# Designing a minibinder against Campylobacter hydroxymethylpyrimidine kinase

Target, hydroxymethylpyrimidine kinase: MKNILIIAGSDSAGGAGAQADIKTCEAFGCYSATAITVFVCENTQVTYDISSVPASCVDSQIRGITEELKIDAVKIGMLFDVQTIKVVEKWLPKFNVPIVIDPVCISKSNVKLIKDDAIDALRGILKFATIATPNRYEAQALFHNDFSSLVCDVIVKKHVVNGESIDTLHKKDGSQLNFATALADPFIMHGAGCTFSTAIACCLAQGLSLEESVTKAKNYVYQAIKTGLETKFGKTLLNHKVKI

Starting binder: GRPREYVDEMQLSRNKYIVIYLFLDVDTDNEEAREYEVVTYGKDGVLRRQELTNRQIIAKLFRYH

Modelled complex:
Amino acid sequence: MKNILIIAGSDSAGGAGAQADIKTCEAFGCYSATAITVFVCENTQVTYDISSVPASCVDSQIRGITEELKIDAVKIGMLFDVQTIKVVEKWLPKFNVPIVIDPVCISKSNVKLIKDDAIDALRGILKFATIATPNRYEAQALFHNDFSSLVCDVIVKKHVVNGESIDTLHKKDGSQLNFATALADPFIMHGAGCTFSTAIACCLAQGLSLEESVTKAKNYVYQAIKTGLETKFGKTLLNHKVKI
Amino acid sequence: GRPREYVDEMQLSRNKYIVIYLFLDVDTDNEEAREYEVVTYGKDGVLRRQELTNRQIIAKLFRYH
């Protein structure tokens, strides 16, 4: 059984964040331990509160986990602020295993969701990643959509093209690969990104190639959306129990 | 209504999408003071309009991550 270190936020809706990461690790036959960075108090429609975890507490969680468990892969999710990014930056060089960074950064052209110094700090830790998994907005914020001189492999999650969901892997060697599935409805679901990146981390920990890991992760997310949970708000939560 | 500027749009499903606007009647240079309107469209027109603070739009966009 492979051990995955999760450093991510907690999602009270249960569909994203560390909750999604734990559920994904269970589906892939991995053990997960979590260092929580923030509490997001929400359902899939409304966020009531966001409460950050002190950076020293994040540090203590990682220390406690690594003192007990041999870590086989690391998955980085939402870090929230510069101080937590700096704690994680201190730890990352100590890991000699696959590191998947989901560079959670909500930057849009007219909406600055995190400060420039947090974006800069987040960009600064990408050199430790095996692969980063940005969405198209994060790819613009972190790389300016320039993939010609990468510090890590980058898979950019694209939107629908001709009825397919397509993601593009940009490798450090300058090559690129596209990964496609049929388009699930809904096209976007809460927790799909967290689920995707953690599935990659699990597959890499189990010794799969990066390409095999992305393929399995994308198929898992597709099935998790397709068979998603019906709630009072519609089909709004992933089915993490889908068979791999 | 309040003067607003188009920011972005996202297709959520085959028949549902949102459009995001920035309200111009607040201090838009202070990012924390920004306010937004999110209009949800269904098959037959507008399903919902929401006015969101900067913190609330951040949370909403995280849900689409």
């Amino acid at each position: 059984m492979k051990n995955i270190l999760i450093i991510a936020g907690s999602d009270s809706a249960g569909g994203a964040g560390a909750q999604a990461d734990i559920k994904t690790c269970e589906a892939f036959g991995c053990y997960s331990a979590t260092a929580i960075t923030v509490f997001v108090c929400e359902n899939t429609q409304v966020t009531y509160d966001i409460s950050s975890v002190p950076a020293s507490c994040v540090d203590s969680q990682i220390r406690g986990i690594t003192e007990e468990l041999k870590i086989d892969a690391v998955k980085i999710g939402m870090l929230f602020d510069v101080q937590t990014i700096k704690v994680v930056e201190k730890w990352l060089p100590k890991f000699n295993v696959p590191i998947v960074i989901d560079p959670v950064c909500i930057s849009k052209s007219n909406v600055k969701l995190i400060k420039d110094d947090a974006i800069d700090a987040l960009r600064g830790i990408l050199k430790f990643a095996t692969i980063a998994t940005p969405n198209r907005y994060e790819a613009q914020a972190l790389f300016h959509n320039d993939f010609s001189s990468l510090v890590c492999d980058v898979i950019v999650k694209k939107h629908v093209v001709n009825g397919e969901s397509i993601d593009t892997l940009h490798k450090k060697d300058g090559s690129q690969l596209n990964f496609a599935t049929a388009l699930a409805d809904p096209f976007i679901m809460h927790g799909a990104g967290c689920t995707f990146s953690t599935a990659i981390a699990c597959c890499l920990a189990q010794g799969l190639s990066l390409e095999e890991s992305v393929t399995k992760a994308k198929n898992y997310v597709y099935q998790a959306i397709k068979t998603g949970l019906e709630t009072k708000f519609g089909k709004t939560l992933l089915n993490h129990k889908v068979k791999i | 209504g309040r003067p607003r500027e188009y920011v972005d749009e996202m297709q959520l499903s085959r028949n549902k999408y949102i459009v995001i606007y920035l309200f111009l009647d607040v201090d838009t240079d202070n990012e924390e003071a920004r306010e937004y309107e999110v209009v949800t469209y269904g098959k037959d027109g507008v399903l919902r309009r929401q006015e969101l603070t900067n913190r609330q739009i951040i949370a909403k966009l995280f849900r689409y991550h």

All structures and outcomes here are computed predictions of the interface, and none has been measured.

## 1. D8L/R14L/L61K

Per the model, D8L/R14L/L61K probably lowers affinity, so the starting design remains the current lead. Binder Asp8, on the first strand, forms a salt bridge with target Lys108, and loop residue Arg14 forms one with target Asp185. Leucine can make neither. Binder Leu61, on the helix, rests against target Ile106 and Lys108, where a lysine may be repelled.

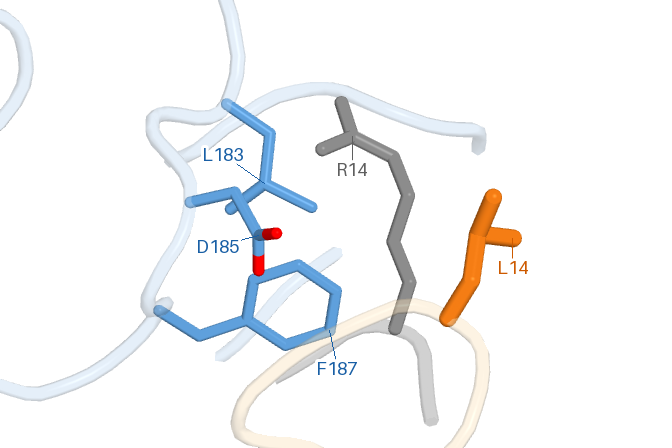
R14L overlaid on the lead's pose near target Asp185 and Phe187, with the old side chain gray, the new one orange and target residues blue. Only one of the repeated predictions is pictured each time, with dashes for its possible hydrogen bonds; the description keeps to bonds found in a majority of the models.

## 2. Y6F/E9Y/R14A

With Y6F/E9Y/R14A introduced, predicted affinity falls. Binder Tyr6 and Glu9, on the first strand, hardly engage the target. Suspicion therefore rests on binder Ala14, which lacks the charge and reach that arginine offers target Asp185 and Phe187, though no reliable pose confirms this.

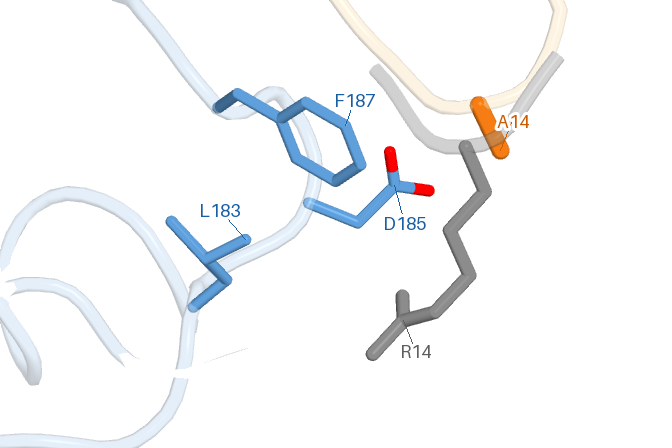
R14A beside target Leu183, Asp185 and Phe187.

## 3. E5N/I58Y

Relative to the current lead, E5N/I58Y does essentially nothing to predicted binding and is not kept. Binder Glu5 only grazes target Asn110, while Ile58, on the helix, meets target Leu113. Tyrosine might preserve that hydrophobic contact, but the variant's placement is uncertain.

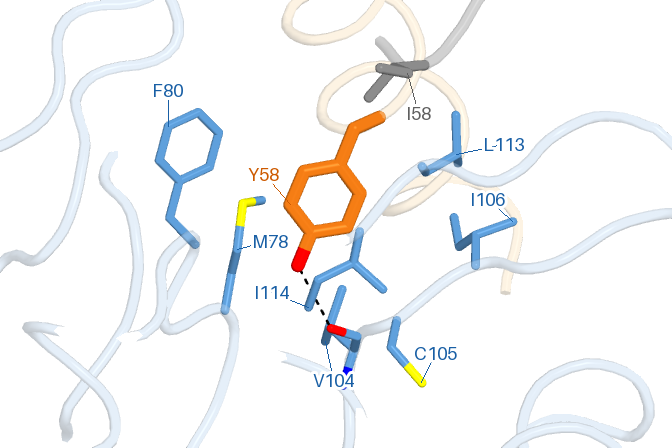
I58Y among target Phe80, Ile106 and Leu113.

## 4. E5H/D8P/R55A

The model suggests that E5H/D8P/R55A weakens binding. The lead's Asp8 bonds with target Lys108 and Tyr137, and its helical Arg55 donates a hydrogen bond to the backbone of target Ile50. Proline and alanine lack the polar groups for this, and proline may also distort the strand. No dependable pose separates these explanations.

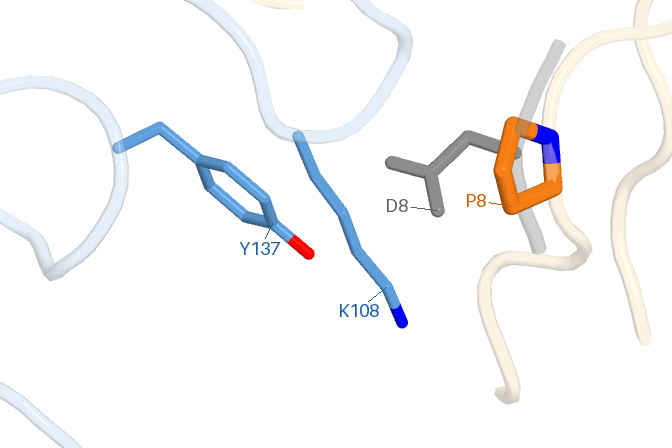
D8P beside target Lys108 and Tyr137.

## 5. L61F/Y64T

With L61F/Y64T in the helix, computed affinity drops. Binder Leu61 fits against target Ile106 and Lys108, and binder Tyr64 covers target Ile188. Phenylalanine may be too bulky for the first site and threonine too short for the second, although the new contacts are unresolved.

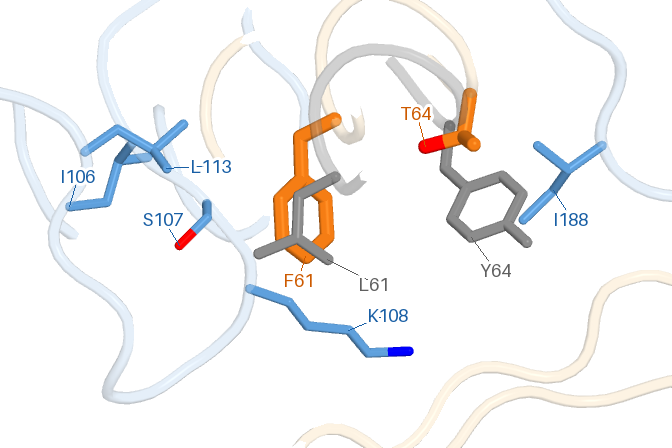
L61F/Y64T near target Ile106, Lys108 and Ile188.

## 6. Y6L/Y36F/R48I

The predicted effect of Y6L/Y36F/R48I is to reduce binding. Binder Tyr6 has no stable partner, Tyr36 on the third strand touches target Val111, and Arg48 on the fourth hydrogen-bonds to target Gln45. Phenylalanine keeps a ring, whereas isoleucine forfeits the hydrogen bond. That is a plausible cost, but the variant cannot be placed reliably.

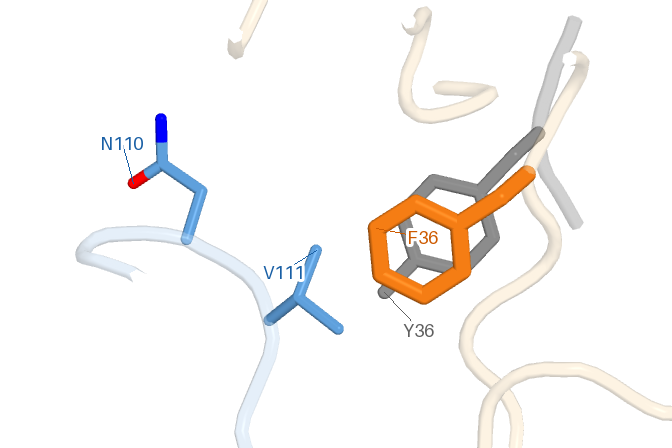
Y36F overlaid on the lead's pose near target Asn110 and Val111.

## 7. D8E/R63V

Per the model, D8E/R63V probably does not alter affinity, and the current lead stays. Binder Glu8 keeps the hydrogen bond to target Tyr137 but loses the salt bridge to Lys108. On the helix, binder Arg63 pairs with target Glu42 and hydrogen-bonds to Thr44, Gln45 and Thr47. Valine instead nestles against target Ala16 and His190, with a backbone bond to Gly191. These gains, with new contacts at target Gln45, may offset the losses.

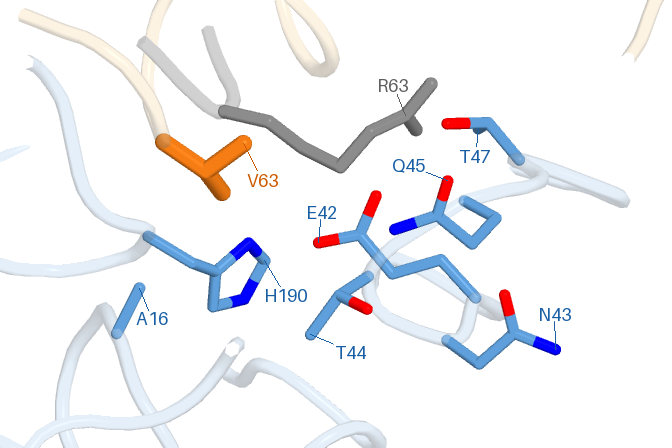
R63V among target Ala16, Glu42, Thr44 and His190.

## 8. M10R/R14P

Once M10R/R14P is introduced, modelled affinity declines. Binder Met10 lies against target Ile188, a hydrophobic partner ill suited to arginine's charge. Proline at binder position 14 cannot pair with target Asp185 and restricts the loop. Either could matter, as the pose is uncertain.

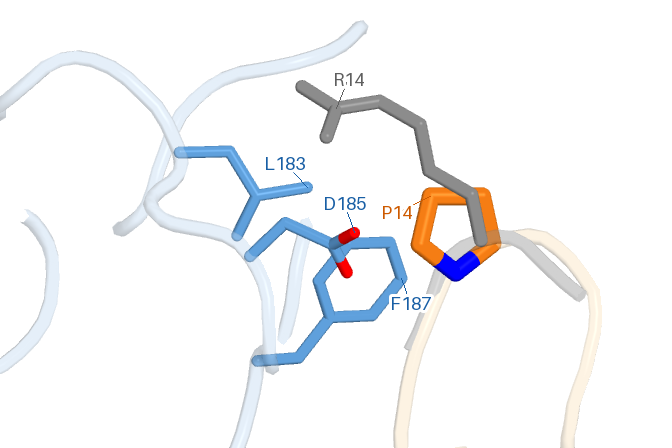
R14P overlaid on the lead's pose near target Asp185 and Phe187.

## 9. Q11F/R14P

Against the current lead, Q11F/R14P is predicted to reduce binding. Binder Gln11 rests on target Phe187, so phenylalanine could in principle stack there, but no trustworthy pose shows it. The proline shared with the previous variant is the likelier liability.

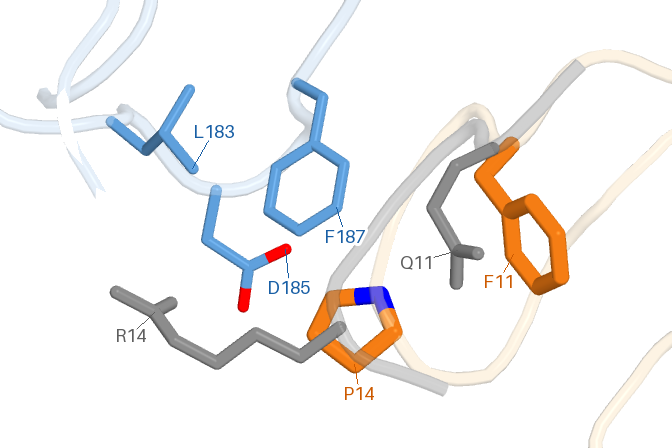
Q11F/R14P beside target Asp185 and Phe187.

## 10. D27N/K60Y

Per the model, D27N/K60Y probably boosts affinity greatly, and this variant becomes the current lead. Binder loop position 27 has no lasting target contact before or after. Helical Lys60 has none either, but Tyr60 lays its ring against target Thr47, suggesting that it contributes more, although neither replacement is tested alone.

Elsewhere, binder Met10 gains contact with target Ser109, binder Leu12 with target Ile188, and binder Lys16 with target Gln45. Binder Ala59 and Arg63 give up some packing.

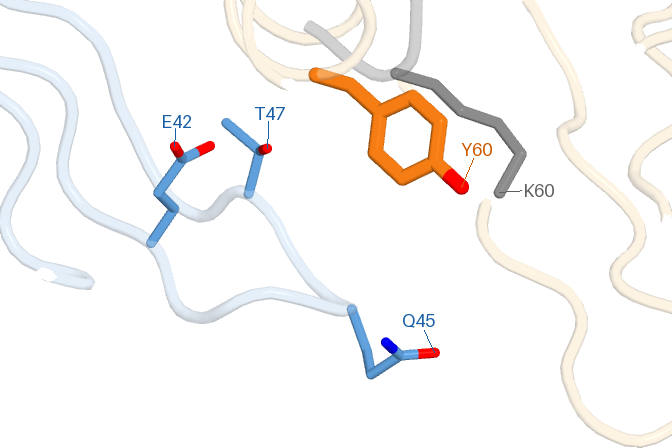
K60Y beside target Glu42, Gln45 and Thr47.

## 11. L12E/Y60R

With L12E/Y60R introduced, predicted affinity falls sharply. Binder Leu12 pairs its backbone with target Phe187 and Ile188 and presses against the latter, while binder Tyr60 covers target Thr47. Putting charges at both packing sites probably disrupts them, and no reliable pose emerges.

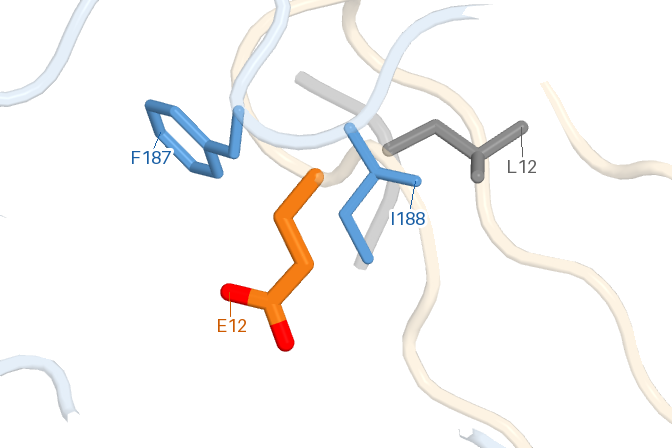
L12E overlaid on the lead's pose near target Phe187 and Ile188.

## 12. S13E/K16E/E31N

The computed effect of S13E/K16E/E31N is a large loss of binding. Binder Ser13 sits against target Pro186, Lys16 on the second strand hydrogen-bonds to target Gln45, and loop residue Glu31 only brushes target Lys112. The pose is unresolved, but the glutamates may cost that hydrogen bond and bring unfavorable charge near target Asp185.

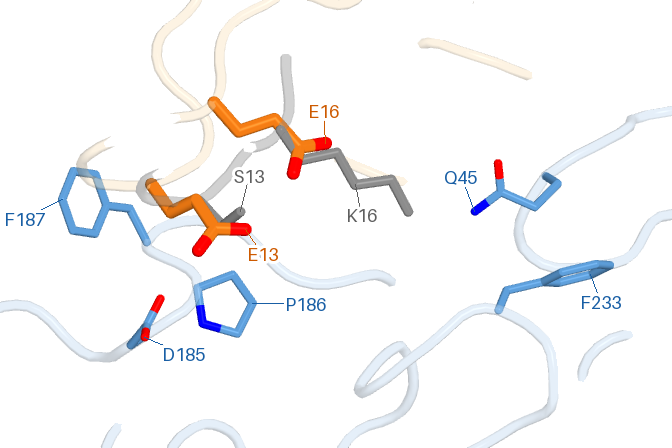
S13E/K16E near target Gln45, Asp185 and Pro186.

## 13. R14G/L61F/R63E

The model indicates that R14G/L61F/R63E lowers affinity greatly. Binder Arg63 forms a salt bridge with target Glu42, which glutamate would likely repel. Glycine may loosen the binder loop at target Asp185, and phenylalanine may crowd target Ser107 and Val111, the neighbors of binder Leu61. Without a dependable pose, the blame cannot be divided.

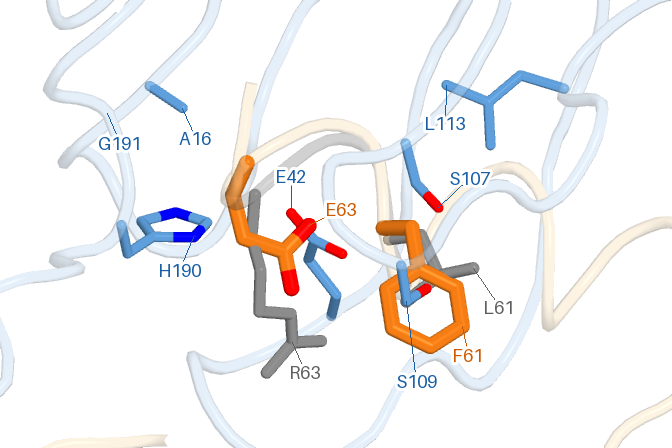
L61F/R63E near target Glu42, Ser107 and His190.

## 14. I20F/I58Y/R63L

With I20F/I58Y/R63L in place, expected affinity drops steeply. All the new side chains find partners: second-strand Phe20 meets target Ser109, Tyr58 meets target Lys112 and Leu113, and Leu63 meets target Glu42, Thr44 and His190. However, tyrosine loses isoleucine's contact with target Phe80, and leucine loses arginine's salt bridge and side-chain hydrogen bonds. Covering target Glu42 without a countercharge may be costly, a contact that valine avoids in variant 7.

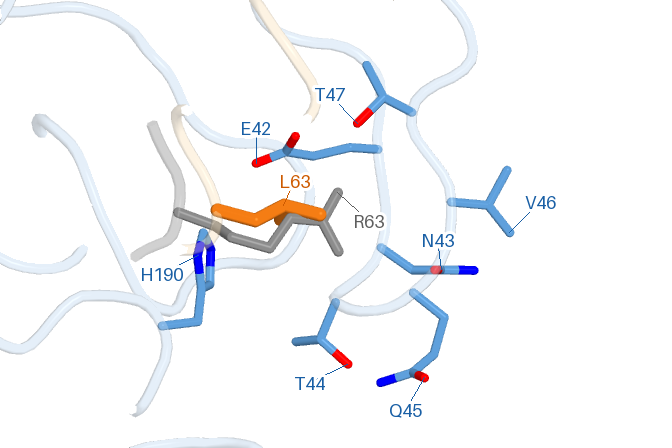
R63L among target Glu42, Thr44 and His190.

## 15. V7A/I20M

Relative to the current lead, V7A/I20M reduces predicted binding. Both binder strand positions only skim the target loop from Lys108 to Val111, before and after, so their own contacts explain little. The effect may be indirect, since binder Tyr60 leaves target Thr47 and binder Gln50 loses its bond to target Gln45.

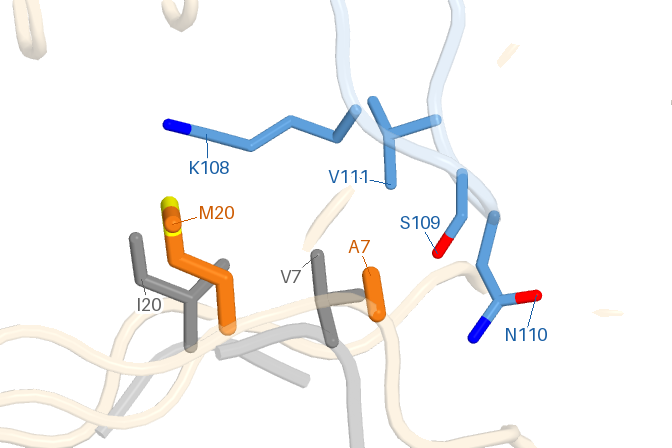
V7A/I20M beside target Lys108, Ser109, Asn110 and Val111.

## 16. I20L/R48H

Per the model, I20L/R48H probably weakens binding. Binder Leu20 makes no lasting contact, and His48 reaches target Gln45 but not Val46, whereas the longer arginine touches both. Binder Lys16 and Gln50 also lose their hydrogen bonds to target Gln45, which new bonds elsewhere apparently do not repay.

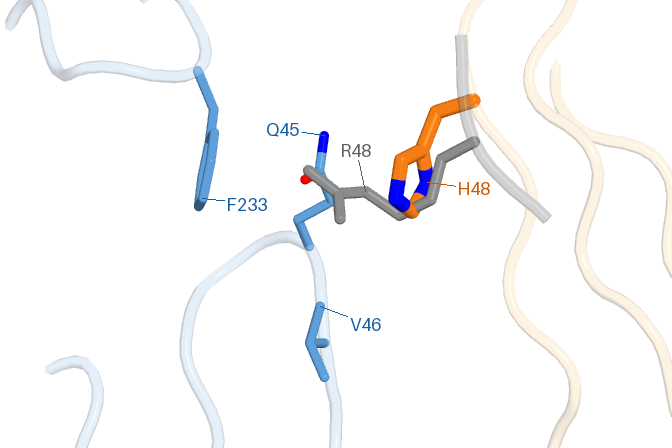
R48H beside target Gln45, Val46 and Phe233.

## 17. N30D/E31T/I57L

With N30D/E31T/I57L introduced, predicted affinity rises, making this the current lead. Binder position 30 still has no stable partner. Loop residue Thr31 and helical Leu57 both settle against target Leu113, whereas their predecessors make little or no target contact. Enclosing this hydrophobic side chain plausibly helps, though no replacement is isolated. Binder Val7 and Arg34 also gain hydrogen bonds to target Asn110 and Lys112, respectively.

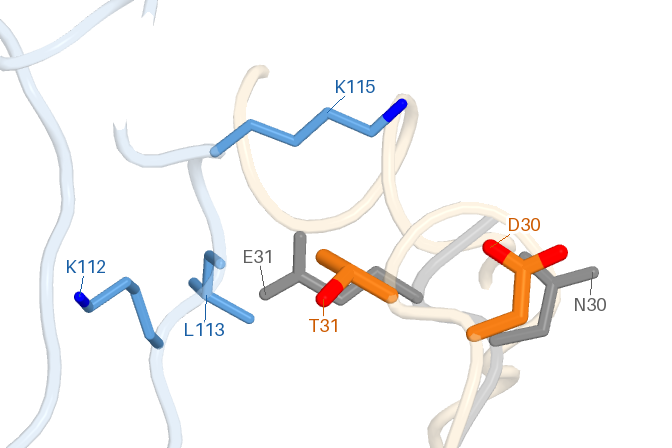
N30D/E31T near target Lys112, Leu113 and Lys115.

## What this target wants from a binder

The best design carries D27N/N30D/E31T/I57L/K60Y. Its interface is confidently modelled, and it is predicted to bind far better than the start.

Final binder: GRPREYVDEMQLSRNKYIVIYLFLDVNTDDTEAREYEVVTYGKDGVLRRQELTNRQLIAYLFRYH

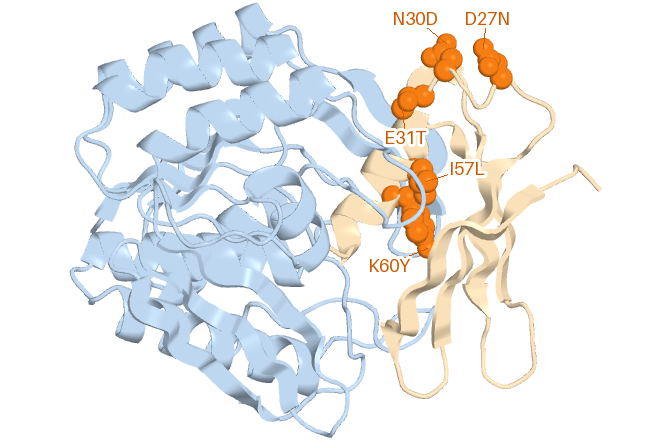
The final complex, with the target pale blue, the binder pale orange and side chains that differ from the start as orange spheres.

The predictions favor uncharged packing along the binder helix: Tyr60 on target Thr47, Leu61 on target Ile106 and Lys108, and Leu57 and Ile58, joined by loop residue Thr31, around target Leu113. Binder Phe62, never varied, sits against target Met78 and Val104. On the first strand, they favor hydrophobic Met10 and Leu12 against target Ile188, with the backbone pairing intact.

They also favor arginines opposite the target's acids, binder Arg14 at Asp185 and binder Arg63 at Glu42, although Val63 is tolerated alongside D8E in the starting design. Long polar side chains at binder positions 16, 48 and 50 suit the region around target Gln45.

The predictions disfavor variants that replace binder Arg14, Ile20 or Leu61, add charge at packing sites, put proline in the first strand, or place glutamate or leucine at position 63. Each of these cautions is inferred from combined replacements.